# Substitutions in a nanobody against plasmid maintenance system killer

The target is a bacterial protein called plasmid maintenance system killer. The site is a largely helical surface bordered by loops, with exposed hydrophobic side chains next to a basic stretch.

Target sequence: MIRTIKHTGLKRLFERDETKGLPADKIKRIKAILFALETATSPEQLNLFPGARVHPLKGDLKGYWSASVSGNWRIIFRYDEGDVYDVDLVDYH

Starting nanobody (VHH): QVQLQESGGGLVQAGGSLRLSCAASGYDGIIDLAGWYRQAPGKEREFVAAITADGRTKYADSVKGRFTISRDNAKNTVYLQMNSLKPEDTAVYYCAAVATEGGRPLAYWGQGTQVTVSS

Folding the sequences together gives this model.
Amino acid sequence: MIRTIKHTGLKRLFERDETKGLPADKIKRIKAILFALETATSPEQLNLFPGARVHPLKGDLKGYWSASVSGNWRIIFRYDEGDVYDVDLVDYH
Amino acid sequence: QVQLQESGGGLVQAGGSLRLSCAASGYDGIIDLAGWYRQAPGKEREFVAAITADGRTKYADSVKGRFTISRDNAKNTVYLQMNSLKPEDTAVYYCAAVATEGGRPLAYWGQGTQVTVSS
Repeated sequence: MIRTIKHTGLKRLFERDETKGLPADKIKRIKAILFALETATSPEQLNLFPGARVHPLKGDLKGYWSASVSGNWRIIFRYDEGDVYDVDLVDYH
Repeated sequence: QVQLQESGGGLVQAGGSLRLSCAASGYDGIIDLAGWYRQAPGKEREFVAAITADGRTKYADSVKGRFTISRDNAKNTVYLQMNSLKPEDTAVYYCAAVATEGGRPLAYWGQGTQVTVSS
């Protein structure tokens, strides 16, 4: 389950269904990724979710995973024993 | 466009049962992921249960063993069987679904159905 969210716009969307601070044309995709994160029993299980392209990150983000939103936009997160932490929305340029 | 309609909410005594339904329309494929969230007054929305297209399920700890999620792909309908209901289960229950459009999974939400459990 999602336990912590770093990105303020994602937090509003997740907790109150408010879209402020997020790209309007990406809301349904972002919600799909967040819903998948709630249901995952492991990060690898998220790779069964079509189009998410979930993979681990390296270096300073070791322990983080990445899921594609669109273009260069990614949701990144930490995963620990069924729980998801530090969910963030980043532009990968 | 995918539309979700919940039904089956209502008032029930503690220890009783209800079955929620969520019918999906406007989509001629298989729903990739479907589930239920709930929101009690003054609380944040919380995950309840989900089911994948291939039938894998996940439950919040608070409902495990009491609630069962299922789906009927022929009807594009998802069910939540709620047994051994407690006053703490009182909330608006929202159906959520992920459907792939143009190669991209997108989320859709229903309007919610009220469940009230009296002691």

All structures and binding effects here were computed, not measured. Numbering runs sequentially along each chain, without an antibody scheme. Substitutions are always in the binder, and target residues are labelled as such.

In the starting model, binder L33, Y37, A50, A96 and V98 surrounded target F35, while CDR3 residues 105 to 108 lay along target K28, R29, K31 and A32.

## Design 1: R56K and A96S

Together, R56K and A96S were predicted to make binding weaker than the start. In CDR2, R56 had grazed target Q45 and L48, and in CDR3, A96 had rested on target F35. The variant could not be placed reliably. A hydroxyl beside that ring may be unfavorable, but neither substitution was tested alone.

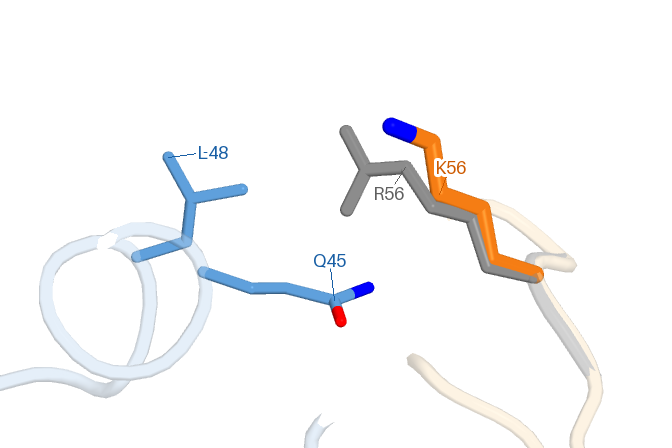
R56K laid onto the earlier pose near target Q45 and L48, with the old side chain gray, the new one orange and target residues blue. Throughout, dashed lines are the polar contacts of just the one model drawn; the text counts only contacts that most of the models share.

## Design 2: R104Y

With R104Y, the complex was predicted to form more readily. In CDR3, R104 had only brushed target R29, V69 and S70, whereas tyrosine packed against R29. Replacing a positive charge near an arginine with a ring that can lie against it probably helped. This became the running best.

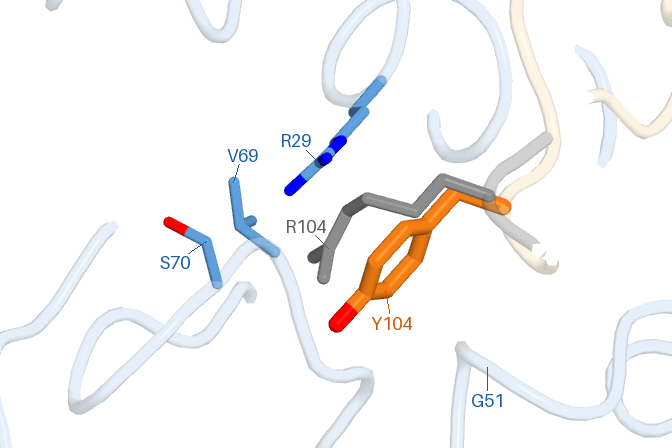
R104Y with target R29, G51, V69 and S70.

## Design 3: L33H

Expected binding fell far below the running best with L33H. The CDR1 leucine had nestled among target F35, A36, T39 and F49, and the histidine variant had no dependable pose. A polar, rigid ring likely suits this mostly hydrophobic patch poorly.

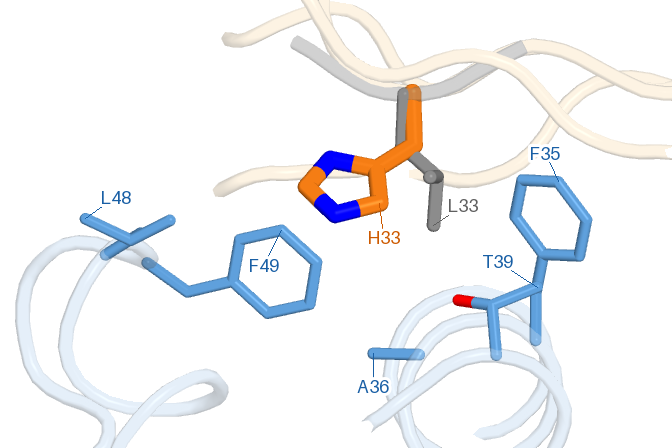
L33H with target F35, A36, T39, L48 and F49.

## Design 4: V98I and P105W

The variant with V98I and P105W was a much weaker predicted binder than the running best. Both original CDR3 residues had touched target A32 and F49, and V98 also met target F35. No trustworthy pose emerged. Crowding is plausible, since both side chains grew, but the blame cannot be divided.

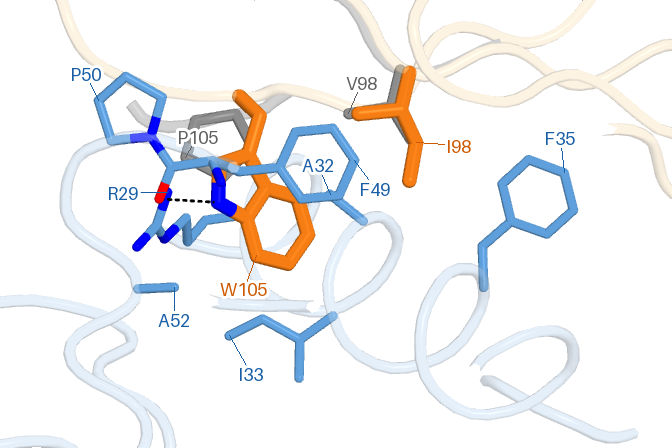
V98I and P105W with target residues including A32, F35, F49 and P50.

## Design 5: L106S

L106S made modelled binding weaker. Leucine had lain against target K28 and R29, while serine kept only K28, although binder P105 picked up contact with R29. Lysine and arginine have long hydrocarbon stems, which leucine probably covers better than a small polar residue can.

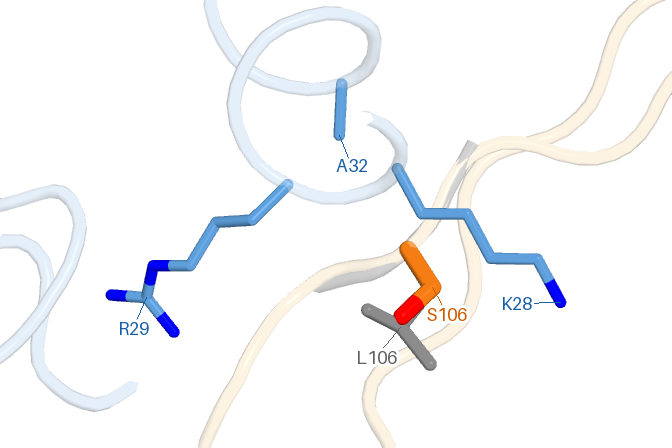
L106S with target K28, R29 and A32.

## Design 6: Y108N

After Y108N, the complex was expected to form less readily. The tyrosine, at the end of CDR3, had leaned on target K28. The variant's placement was uncertain, but asparagine may offer too little surface to cover that lysine.

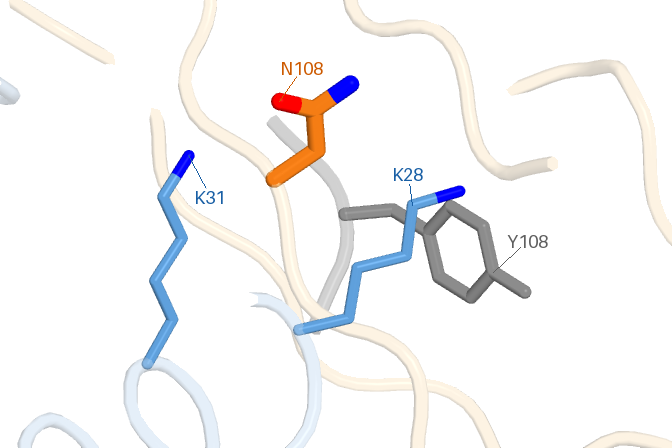
Y108N with target K28 and K31.

## Design 7: A96V

Once A96V was introduced, predicted binding increased relative to the running best. Alanine and valine both contacted target F35, so the partner stayed the same. Valine's two extra methyl groups presumably filled the space beside the ring more fully. A96V was carried forward with R104Y.

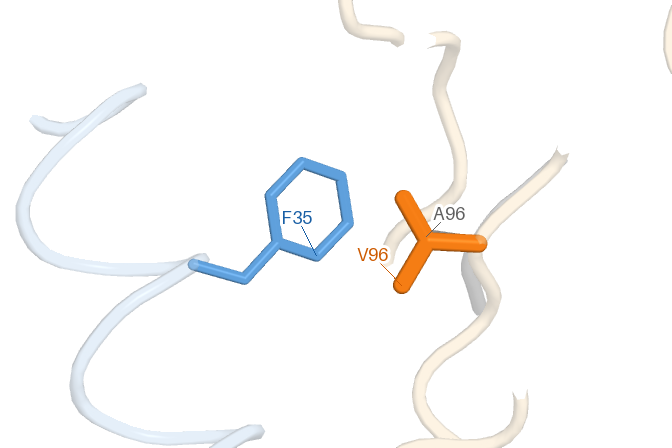
A96V with target F35.

## Design 8: L33E and V96W

The variant with L33E and V96W was computed to be a far weaker binder than the running best. Both original residues had touched target F35, with L33 also reaching target A36, T39 and F49. No reliable pose was found. Burying a carboxylate or forcing tryptophan into a valine's space could each explain the loss.

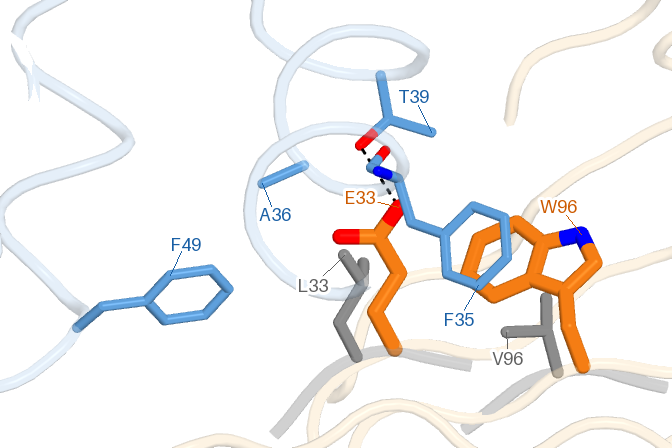
L33E and V96W with target F35, A36, T39 and F49.

## Design 9: A34V

A34V made essentially no difference to predicted binding and was not kept. Either side chain at this CDR1 position only skimmed target F35, which fits a marginal role. Elsewhere, binder F47 gained contact with that ring, and binder Y108 lost contact with target K28.

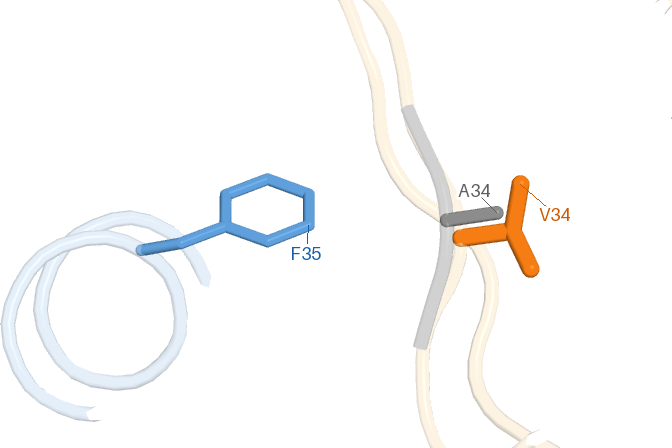
A34V with target F35.

## Design 10: A107E

With A107E, the complex was predicted to form far less readily. A107 had made a backbone-to-backbone hydrogen bond with target K28 and tucked against target K31 and A32. Glutamate might seem a natural partner for those lysines, yet the variant had no convincing pose. The close backbone approach probably leaves little room for a long side chain.

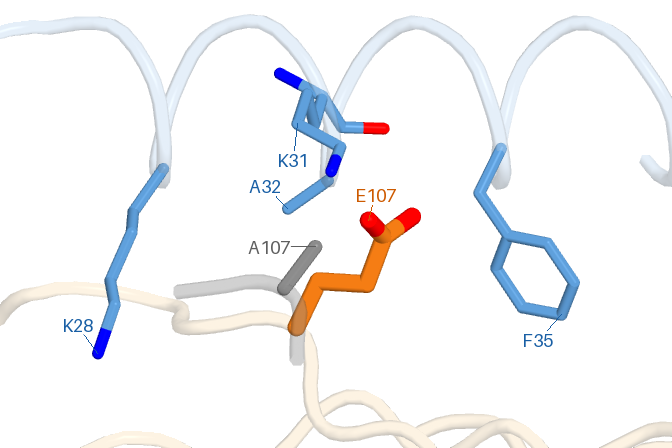
A107E with target K28, K31, A32 and F35.

## Design 11: P105V

Expected binding decreased relative to the running best with P105V. Proline had contacted target F49, and valine added target P50. However, binder L33 lost target T39, and binder Y104 lost target R29. The branched residue may have gained its local contact by shifting the rest of the interface.

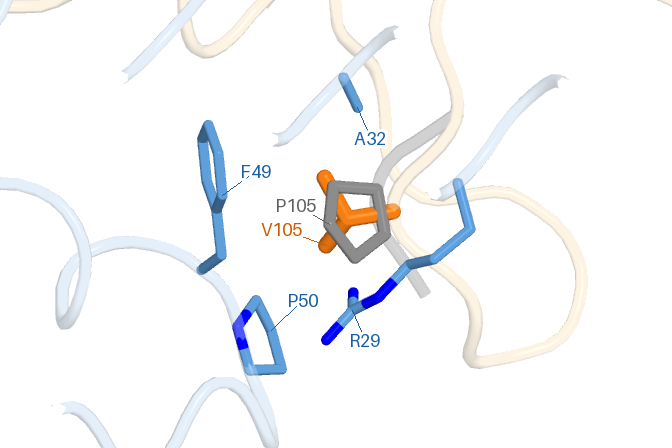
P105V with target R29, A32, F49 and P50.

## Design 12: Y104T

The Y104T variant was a weaker predicted binder than the running best. Threonine hardly reached target R29, where tyrosine had packed. A hydrogen bond from binder K58 to the backbone of target A40 and a contact between binder P105 and target P50 appeared, but apparently did not make up for the ring.

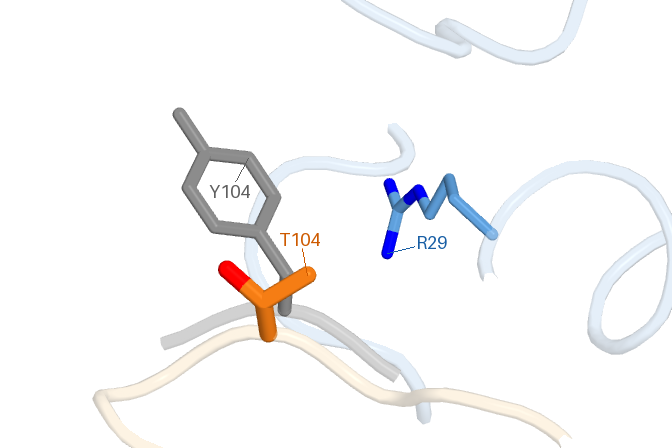
Y104T with target R29.

## Design 13: D32N and P105G

Together, D32N and P105G made predicted binding stronger. In CDR1, N32 kept aspartate's contact with target F49. G105 gave up proline's packing on that ring and only grazed it and target K28, R29, A32 and P50, while binder L33 gained target L48.

Removing a charge beside a phenylalanine may have helped, or glycine may have let the loop settle. Neither was isolated, and both entered the running best.

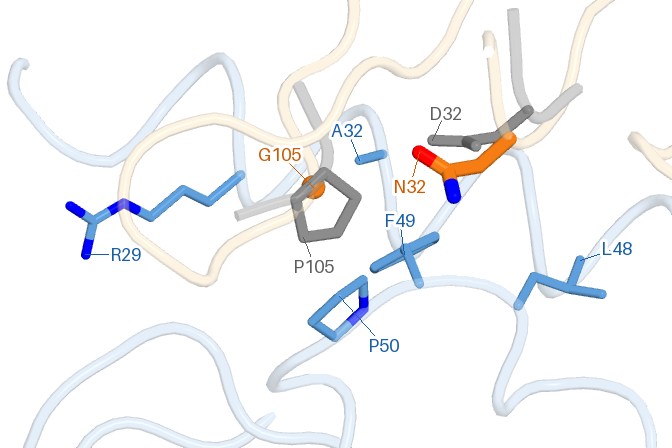
D32N and P105G with target R29, A32, L48, F49 and P50.

## Design 14: R56V and G105A

After R56V and G105A, the complex was expected to form much less readily. In the running best, R56 hydrogen-bonded to the backbone of target T39 and lay against target Q45, whereas valine held no lasting contact. A105 gained a backbone hydrogen bond to target R29 and contact with target F49.

Other contacts appeared too, but binder L33 and T52 both lost target L48, and binder Y104 lost target S70. Losing the arginine probably mattered, though the alanine may have contributed.

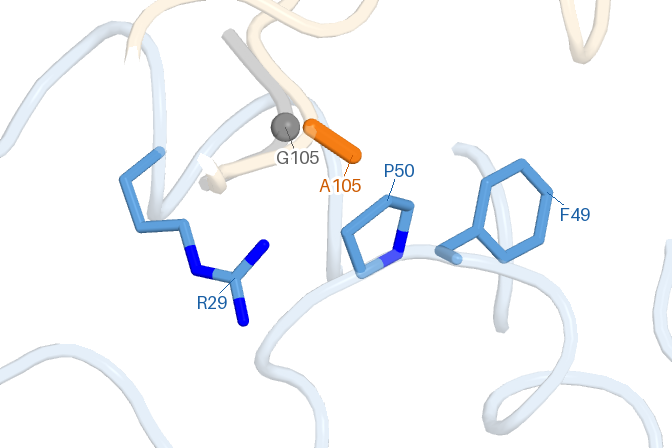
G105A with target R29, F49 and P50.

## Design 15: Y104L

Once Y104L was introduced, computed binding dropped below the running best. Tyrosine had rested on target R29 and S70, while leucine merely brushed target R29, P50 and G51. Binder G105 gained a backbone hydrogen bond to target R29, and binder R56 lost target Q45. Hydrophobicity alone seems insufficient at 104, where a flat ring's reach may matter.

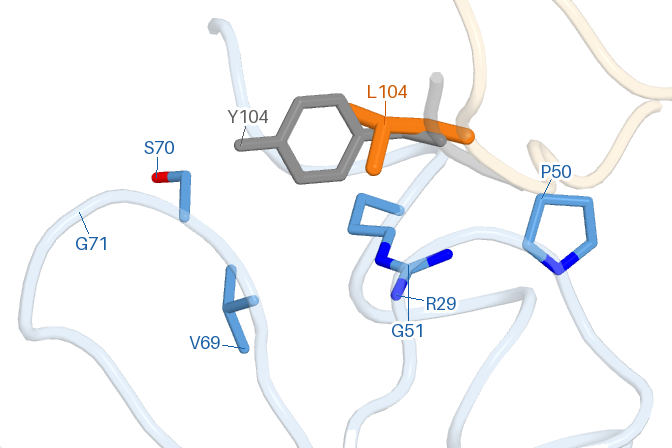
Y104L with target residues including R29, P50, G51 and S70.

## Design 16: R56H

The R56H variant was predicted to be a weaker binder than the running best. Histidine kept neither the hydrogen bond to the backbone of target T39 nor the contact with target Q45, probably because it is too short. Binder L33 also lost target L48, and binder Y104 lost target S70.

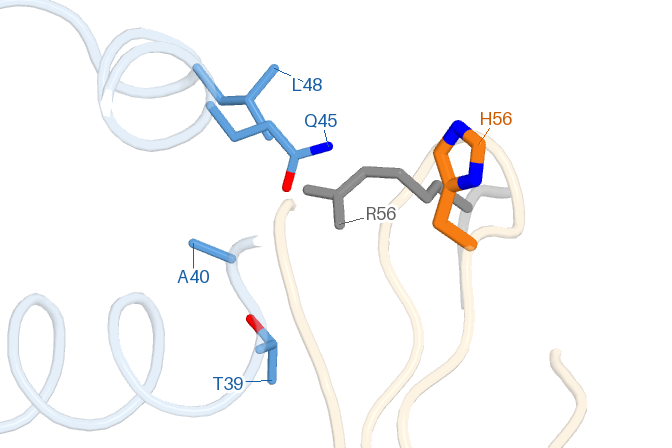
R56H with target T39, A40, Q45 and L48.

## The overall best

Design 13 was the best of the series, carrying D32N, A96V, R104Y and P105G. Its predicted binding was far better than the start's, with moderate confidence in the modelled interface.

Final sequence: QVQLQESGGGLVQAGGSLRLSCAASGYDGIINLAGWYRQAPGKEREFVAAITADGRTKYADSVKGRFTISRDNAKNTVYLQMNSLKPEDTAVYYCVAVATEGGYGLAYWGQGTQVTVSS

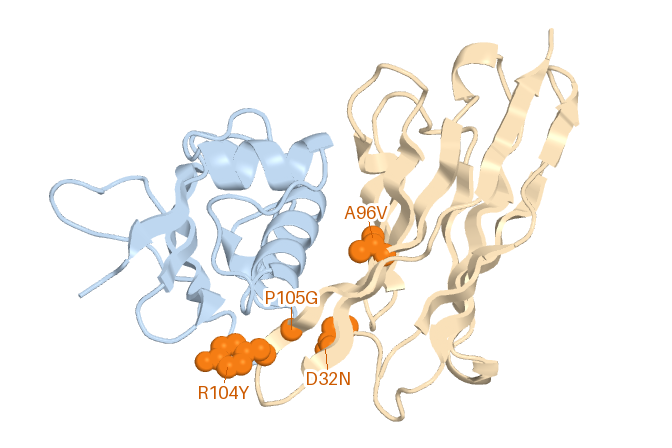
The final complex, with the target pale blue, the binder pale orange and the side chains that differ from the start as orange spheres.

## What this target wants from a binder

The predictions favor a snug hydrophobic cluster around target F35: leucine at binder position 33 and valine at 96, supported by Y37, F47, A50 and V98. Variants that brought polarity, charge or much more bulk into this cluster fared worse, although most carried two substitutions.

Along the target's basic stretch, they favor side chains that cover the lysine and arginine stems, namely tyrosine at binder positions 104 and 108 and leucine at 106. Alanine suits 107, where the backbones hydrogen-bond, and glutamate is best avoided there despite the nearby positive charge.

At the edge, they favor arginine at binder position 56, which can reach the backbone of target T39. Near target F49, they favor neutral N32 and minimal G105 in the binder as a pair, and argue against a branched or bulky residue at 105.